# Fitting an antibody to a bacterial zinc-finger protein

The starting design is an antibody Fv with no reliably predicted position on its target, a bacterial transcription factor zinc-finger domain-containing protein. All structures and binding effects here are computed, and only experiments could confirm them.

Target: MAPQRYQCPVCGYPDLPEPPYTAESGASYDICPSCGFEFGYDDEARGVTFEEWRAKWVAGGMKWSSRGLSAPPGWDPAAQLRTLGVQ

Starting design: VH: QVQLVQSGAEVKKPGASVKVSCKASGYTFTDSLIHWVRQAPGQGLEWMGYIKPNIDITKYAQNFQDRVTMTRDTSISTAYMELSRLRSDDTAVYYCARYYTVTDTEELEIYWGQGTTVTVSS VL: DIVMSQSPSSLSASVGDRVTITCKSSQSLLFPKHGINALAWYQQKPGKSPKLLIYWATSLQSGVPDRFSGSGSGTDFTLTISSLQPEDFATYYCQQLKEGFTFGQGTKLEIK

Folding the sequences together gives this model.
Amino acid sequence: MAPQRYQCPVCGYPDLPEPPYTAESGASYDICPSCGFEFGYDDEARGVTFEEWRAKWVAGGMKWSSRGLSAPPGWDPAAQLRTLGVQ
Amino acid sequence: QVQLVQSGAEVKKPGASVKVSCKASGYTFTDSLIHWVRQAPGQGLEWMGYIKPNIDITKYAQNFQDRVTMTRDTSISTAYMELSRLRSDDTAVYYCARYYTVTDTEELEIYWGQGTTVTVSS
Amino acid sequence: DIVMSQSPSSLSASVGDRVTITCKSSQSLLFPKHGINALAWYQQKPGKSPKLLIYWATSLQSGVPDRFSGSGSGTDFTLTISSLQPEDFATYYCQQLKEGFTFGQGTKLEIK
Repeated sequence: MAPQRYQCPVCGYPDLPEPPYTAESGASYDICPSCGFEFGYDDEARGVTFEEWRAKWVAGGMKWSSRGLSAPPGWDPAAQLRTLGVQ
Repeated sequence: QVQLVQSGAEVKKPGASVKVSCKASGYTFTDSLIHWVRQAPGQGLEWMGYIKPNIDITKYAQNFQDRVTMTRDTSISTAYMELSRLRSDDTAVYYCARYYTVTDTEELEIYWGQGTTVTVSS
Repeated sequence: DIVMSQSPSSLSASVGDRVTITCKSSQSLLFPKHGINALAWYQQKPGKSPKLLIYWATSLQSGVPDRFSGSGSGTDFTLTISSLQPEDFATYYCQQLKEGFTFGQGTKLEIK
């Protein structure tokens, strides 16, 4: 009933509207509004790893990236990141 | 040091299959795509496809879609390319490659395997 | 797949000449939000793996002489060698990095 939402594999943002990657269509070319990673560009065209992007986003203060979409009320990027189970 | 080490040369007959391995070291294997590129003698570079090792997703060039399979074994940091129903015009050097952008400088670095010669002859 | 068309297929030129090689893609290589064209240029000598010269259409790779330059946007791209040197005898390839990673067919440069 409700649309399925997908987690960003970089920062843990839980509400991507489509999967970042599928076998059928490849990368979504969507941009995570939380960390700014563009699926298909940053990893495929540029070859940047999820780990490297995450590390820079964390070092930069885990700032909300999107200029067009506001962060959810009460957005907690550290808590969001912990949902990935990587630290 | 990033290093991609490929399996040795192969001689095959038409109709057979060949499977080339590419062992990666010096980086986190599952985070980067592995590309496969071939070059026939005296001919141009031909992109065959890639695999995303972390989620086992592949993309194949249209010309190879029905004959190529790319796989990986993450426990030994190794990618594989298998080409079936070989023809004489599949004679080529086959390369694996990792493309990487250095985040501090934004410079693109490309790490090539040494190449694997596959000869297909009757 | 994005088709890459290079021209010319081959050319001969003298040391000191300005050489221009073009590459056209069947689809735009621009990532508009980033302002980046996903195109690379390579030099390849016989028996060697390709050497990256230019990335993102215009950025010169470290260690590549500044007589090499890249220009263009969207679907039309150019590699220029401003003053040809004897060591520039090679085959040159463009490659798109946006959808798949397809190469142009190559341009063989012979120095006469």

Numbering is sequential along each chain. Binder residues are marked VH or VL, and unmarked residues belong to the target. Each mutant is made from the best design so far, called the parent sequence.

## The VH loops

What happens with L to N at position 33 and E to Y at position 106 of VH, where no contacts can yet be assigned? The mutant underperforms in silico. It too lacks a settled pose, so contacts offer no explanation.

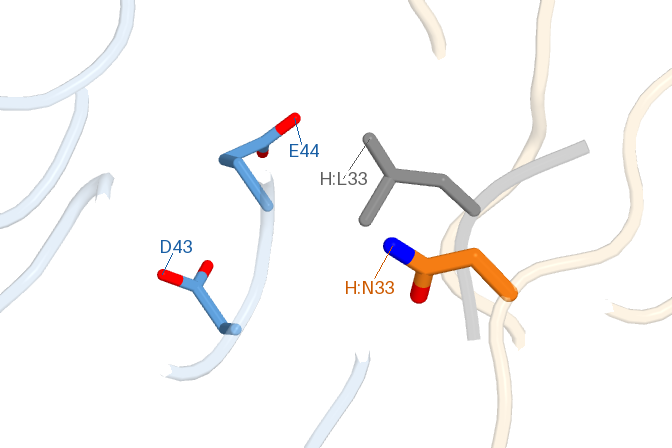
VH L to N at position 33 near D43 and E44, with the old side chain gray, the new orange and target residues blue. Throughout, dashed lines are the polar contacts of just the one model drawn; the discussion ignores those that don't recur across predictions.

What about T to L at VH position 103, in CDR-H3? Predicted binding is stronger, and this becomes the parent sequence. A defined pose appears, with the leucine against V48, E52, W53 and K56. It probably anchors the loop on their nonpolar surfaces.

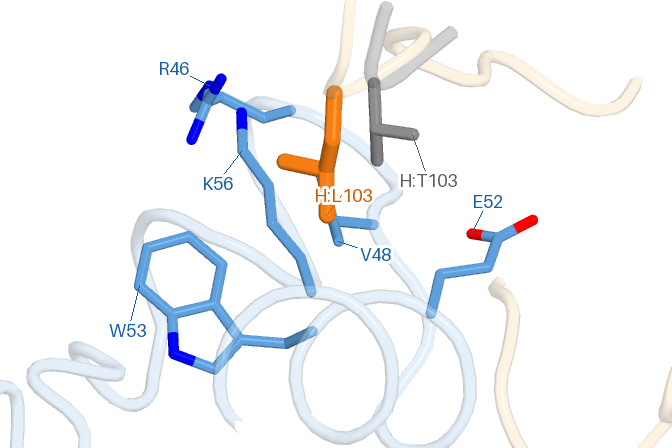
VH T to L at position 103, with R46, V48, E52, W53 and K56.

How do four swaps fare together: in VH, K to F at position 52, N to E at 54 and Y to F at 100, and in VL, K to R at 33? VH K52 touches Y21 and forms a salt bridge with D43, while VH Y100 hydrogen-bonds to E52. VH N54 grazes F50, and VL K33 grazes Y29 and I31.

Predicted binding is improved, and all four are kept. VH F52 lies against Y21 and F50, VH F100 against T49 and E52, and VL R33 against I31, while VH E54 has no steady partner. Aromatic packing may outweigh the lost polar bonds.

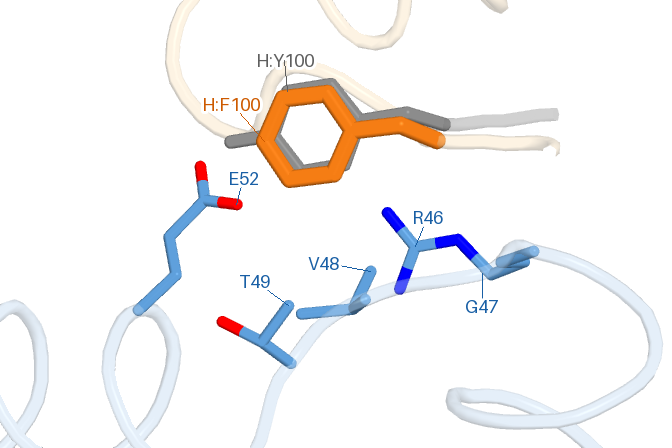
VH Y to F at position 100, near T49 and E52.

What if two are reversed, F to K at VH position 52 and F to Y at 100, replacing those phenyl rings? Predicted binding is weaker, although the bonds to D43 and E52 return. At least one phenylalanine therefore seems useful, perhaps because it costs less to strip of water.

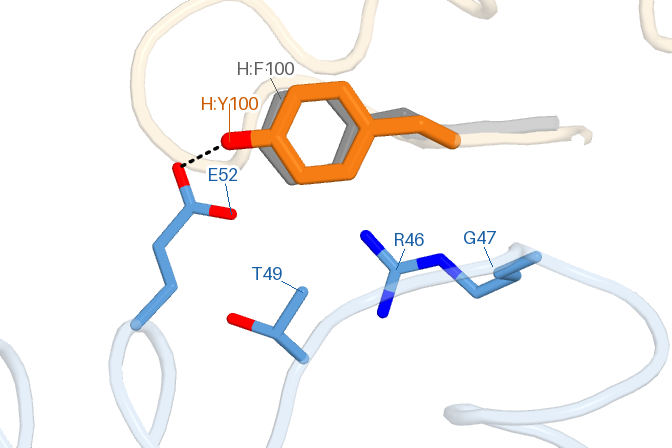
VH F to Y at position 100, near T49 and E52.

## Around target Y21, Y41 and E44

Can the interface use I to M at VH position 55 with H to I at VL position 34? The original isoleucine touches Y21, and the histidine hydrogen-bonds to E38 and rests on Y41. The mutant is far less likely to bind, by the model, and has no dependable pose. Losing the E38 bond is one plausible cause.

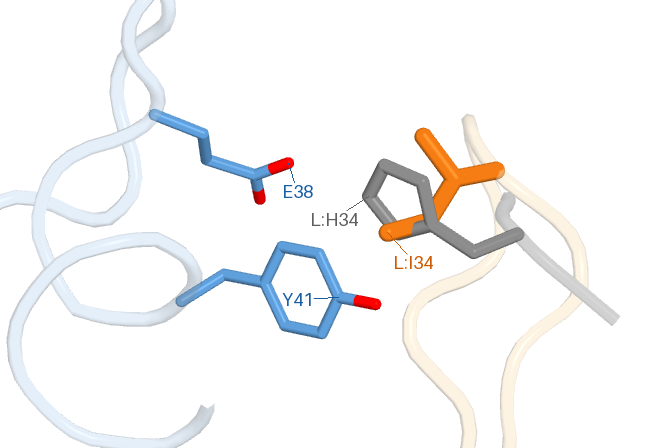
VL H to I at position 34, with E38 and Y41.

What follows from VH swaps I to T at position 55, R to L at 98 and Y to S at 99, plus L to I at VL position 97? The first site touches Y21, and the others only brush T49, G47 and A45, respectively. Predicted binding is greatly reduced, and placement becomes uncertain. Residues with little target contact may still support loop shape.

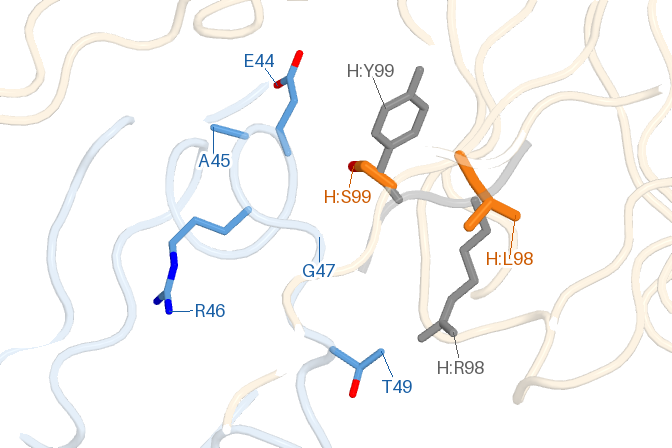
VH Y to S at position 99 and R to L at 98, near E44, G47 and T49.

How do larger rings fare, with F to W at VH position 52 and F to Y at VL position 31? The first phenylalanine meets Y21 and F50, the second Y41 and A45. The mutant heavily underperforms in silico and finds no clear pose. One or both sites may be too snug for extra atoms.

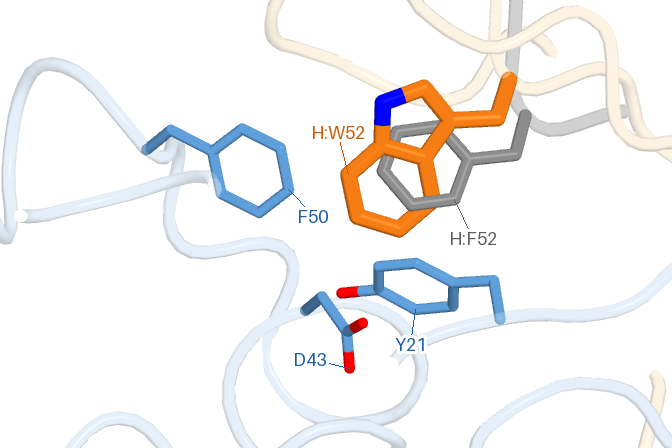
VH F to W at position 52, with Y21, D43 and F50.

And F to K at position 52 with E to F at 106, both in VH? The ring sits on Y21 and F50, and the glutamate pairs with R46. Predicted binding is much weaker, with no trustworthy pose. Giving up packing and a salt bridge together could explain it.

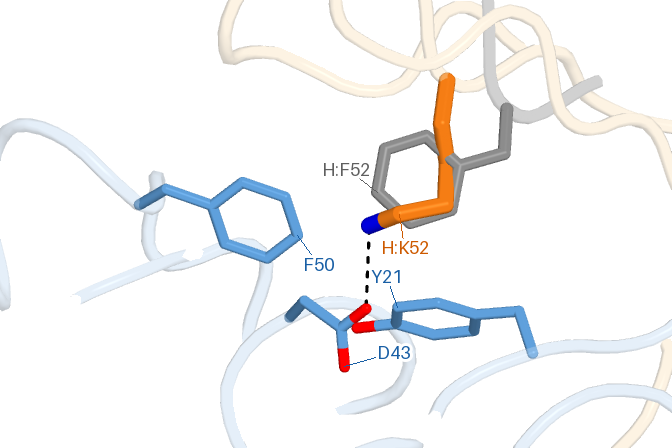
VH F to K at position 52, with Y21, D43 and F50.

## Along the target's E44 to E52 stretch

What comes of D to L at position 31 and T to Q at 101 in VH, with H to Y at 34 and F to W at 101 in VL? VH D31 and VH T101 hydrogen-bond to the backbones of E51 and R46, respectively. VL H34 bonds to E38, and VL F101 touches E44.

The set is predicted to diminish binding. The pose is unresolved, so crowding by the larger side chains is only a guess.

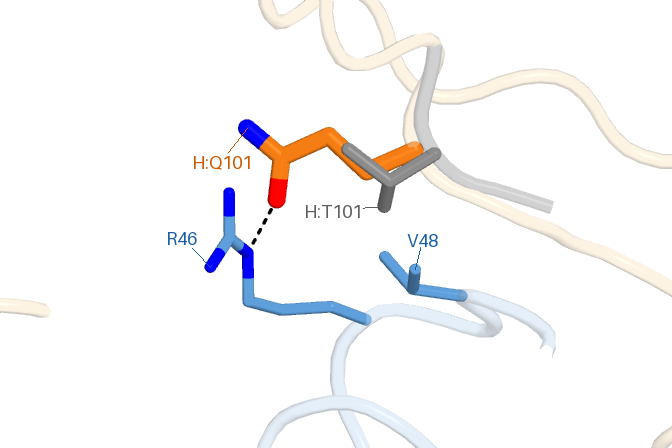
VH T to Q at position 101, with R46 and V48.

Does R to S at VH position 98 matter, when the arginine only skims T49? Predicted binding is reduced. The serine makes no lasting contact and VH F100 leaves E52, though contacts with R46 and Y29 form elsewhere. Arginine may brace the loop or complement the acidic surface nearby.

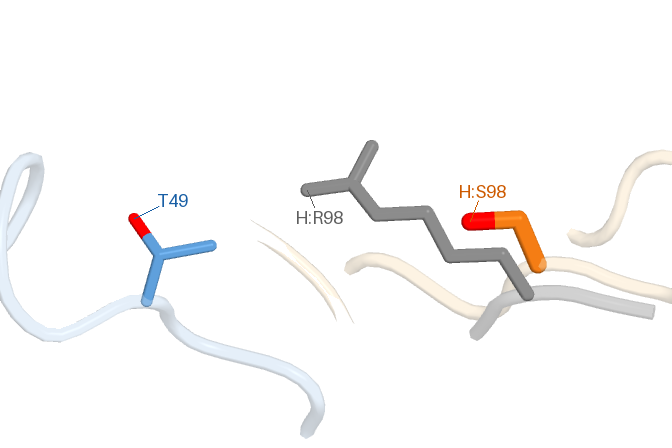
VH R to S at position 98, with T49.

What about VH swaps Y to Q at position 50, F to L at 52 and Y to T at 99, with E to H at VL position 99? VH Y50 rests on E44, and VH F52 on Y21 and F50. VH Y99 brushes G47, and VL E99 brushes E44.

Predicted binding is sharply reduced, and the model cannot place the mutant with confidence. Removing three rings probably leaves gaps in the binding surface.

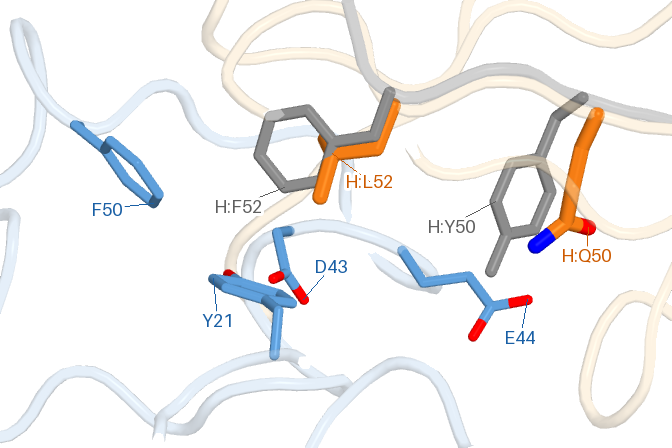
VH F to L at position 52 and Y to Q at 50, laid onto the parent's pose beside Y21, D43, E44 and F50.

## CDR-H2 and the target's Y21 loop

How does the design respond to L to M at position 33 and I to Y at 57 in VH? The leucine touches E44, and the isoleucine Y21, T22 and A23. The mutant outperforms the parent sequence in silico and replaces it. Methionine reaches D43 and E44, tyrosine covers Y21, T22 and G26, and VH K59 gains a salt bridge to E44. Longer reach may help at either site.

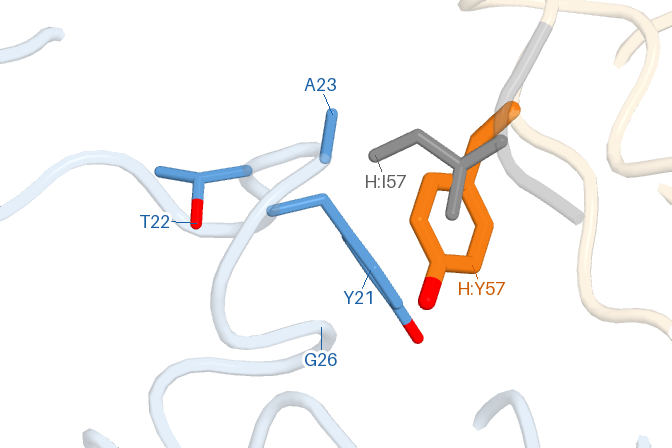
VH I to Y at position 57, with Y21, T22, A23 and G26.

What if VH takes I to L at position 55 and Y to S at 57, while VL takes I to V at 36 and F to M at 101? Both VH residues touch the Y21 loop, VL I36 grazes Y41, and VL F101 meets E44.

This mutant is less likely to bind, by the model. VH L55 holds Y21 and VL V36 meets Y41, but VH S57 and VL M101 lack steady partners, and VH K59 loses its salt bridge. These losses seem to outweigh new contacts from VH Y99 to E44 and G47.

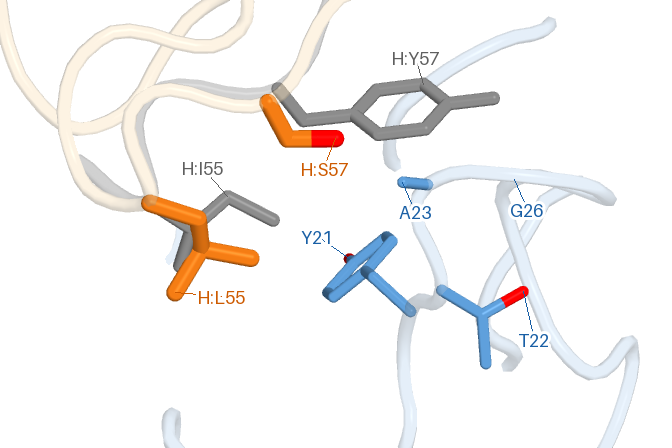
VH Y to S at position 57 and I to L at 55, with Y21, T22, A23 and G26.

## Around target V48 and F50

What do D to N at position 31 and L to Y at 103 do in VH? The aspartate bonds to the backbone of E51, close to its like charge, and the leucine sits among V48, E52, W53 and K56.

Predicted binding is weaker. Asparagine hydrogen-bonds to E51 and VH D104 pairs with K56, but tyrosine keeps only W53 and K56. Its flat ring may fit less well than branched leucine.

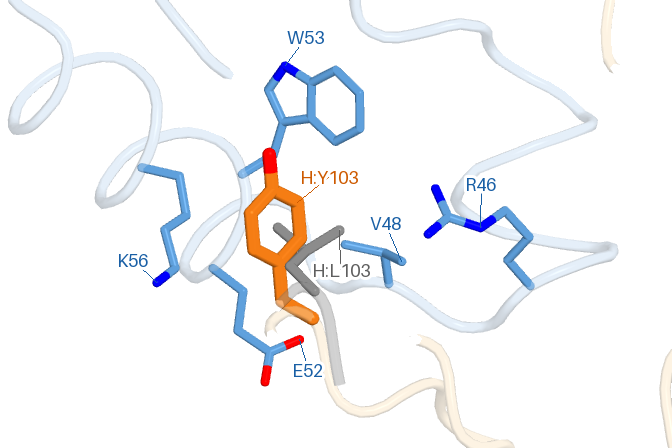
VH L to Y at position 103, near V48, E52, W53 and K56.

What about T to Y at VH position 101 with F to H at VL position 101? The threonine bonds to the R46 backbone and touches V48, and the phenylalanine lies against E44.

The pair is predicted to boost binding and is carried forward. Tyrosine spans R46, G47 and V48, and histidine hydrogen-bonds to the E44 backbone. VH D104 gains a salt bridge to K56 as VH E106 loses its own to R46. Broader packing, the histidine's bond or both may be responsible.

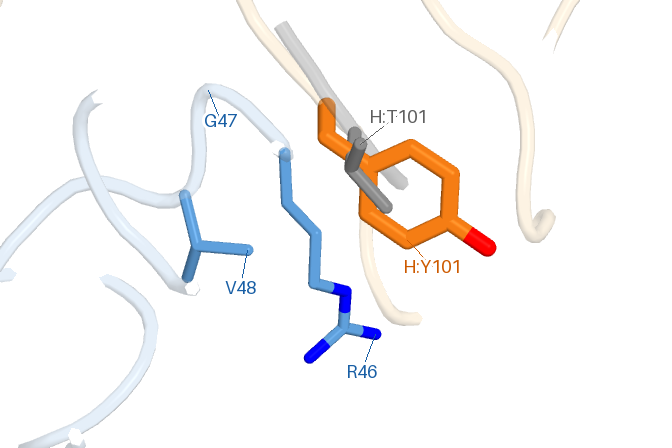
VH T to Y at position 101, with R46, G47 and V48.

How do S to P at position 32 and I to L at 55 fare in VH? The serine skims T49, and the isoleucine touches Y21. Predicted binding is improved, and both swaps stay. Proline still only skims T49, but leucine reaches P9, Y21 and F50, and VH E54 engages T49 and the F50 backbone. Proline may stiffen its loop, and since leucine also appeared in a weaker mutant, neither earns sole credit.

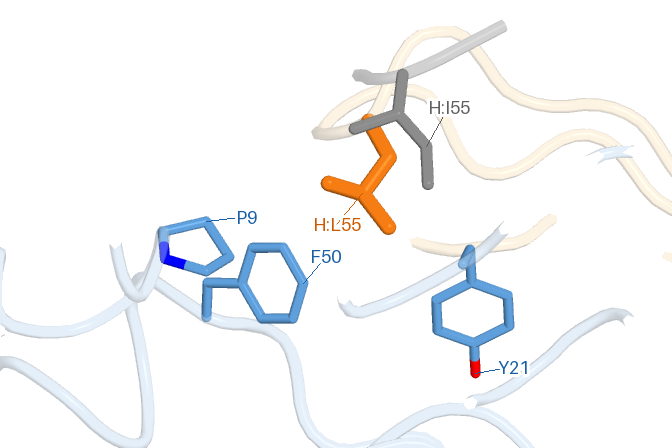
VH I to L at position 55, with P9, Y21 and F50.

## The whole interface

This last mutant is the best overall, with far stronger predicted binding than the start: VH: QVQLVQSGAEVKKPGASVKVSCKASGYTFTDPMIHWVRQAPGQGLEWMGYIFPELDYTKYAQNFQDRVTMTRDTSISTAYMELSRLRSDDTAVYYCARYFYVLDTEELEIYWGQGTTVTVSS VL: DIVMSQSPSSLSASVGDRVTITCKSSQSLLFPRHGINALAWYQQKPGKSPKLLIYWATSLQSGVPDRFSGSGSGTDFTLTISSLQPEDFATYYCQQLKEGHTFGQGTKLEIK

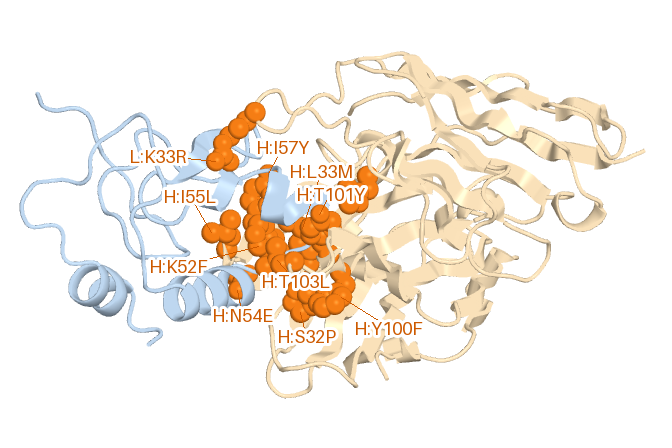
The final complex, with the target pale blue, the binder pale orange and changed side chains as orange spheres.

The predictions favor leucine at VH 103 against V48, W53 and K56, the only gain traced to a single swap. Around Y21 and F50 they favor a hydrophobic cluster of VH F52, VH L55 and VH Y57. VH M33, VH Y50 and VL H101 surround E44 with packing and hydrogen bonds, while aromatic VH Y101 covers R46 and V48.

They also favor keeping VL F31 on Y41, VL H34 bonded to E38, and positively charged VH R98, which ends up paired with E52. They disfavor serine at VH 98 and, judging from combined swaps, replacing VH F52 or VL H34, shrinking VH Y57 or VH Y99, and putting tyrosine at VH 103.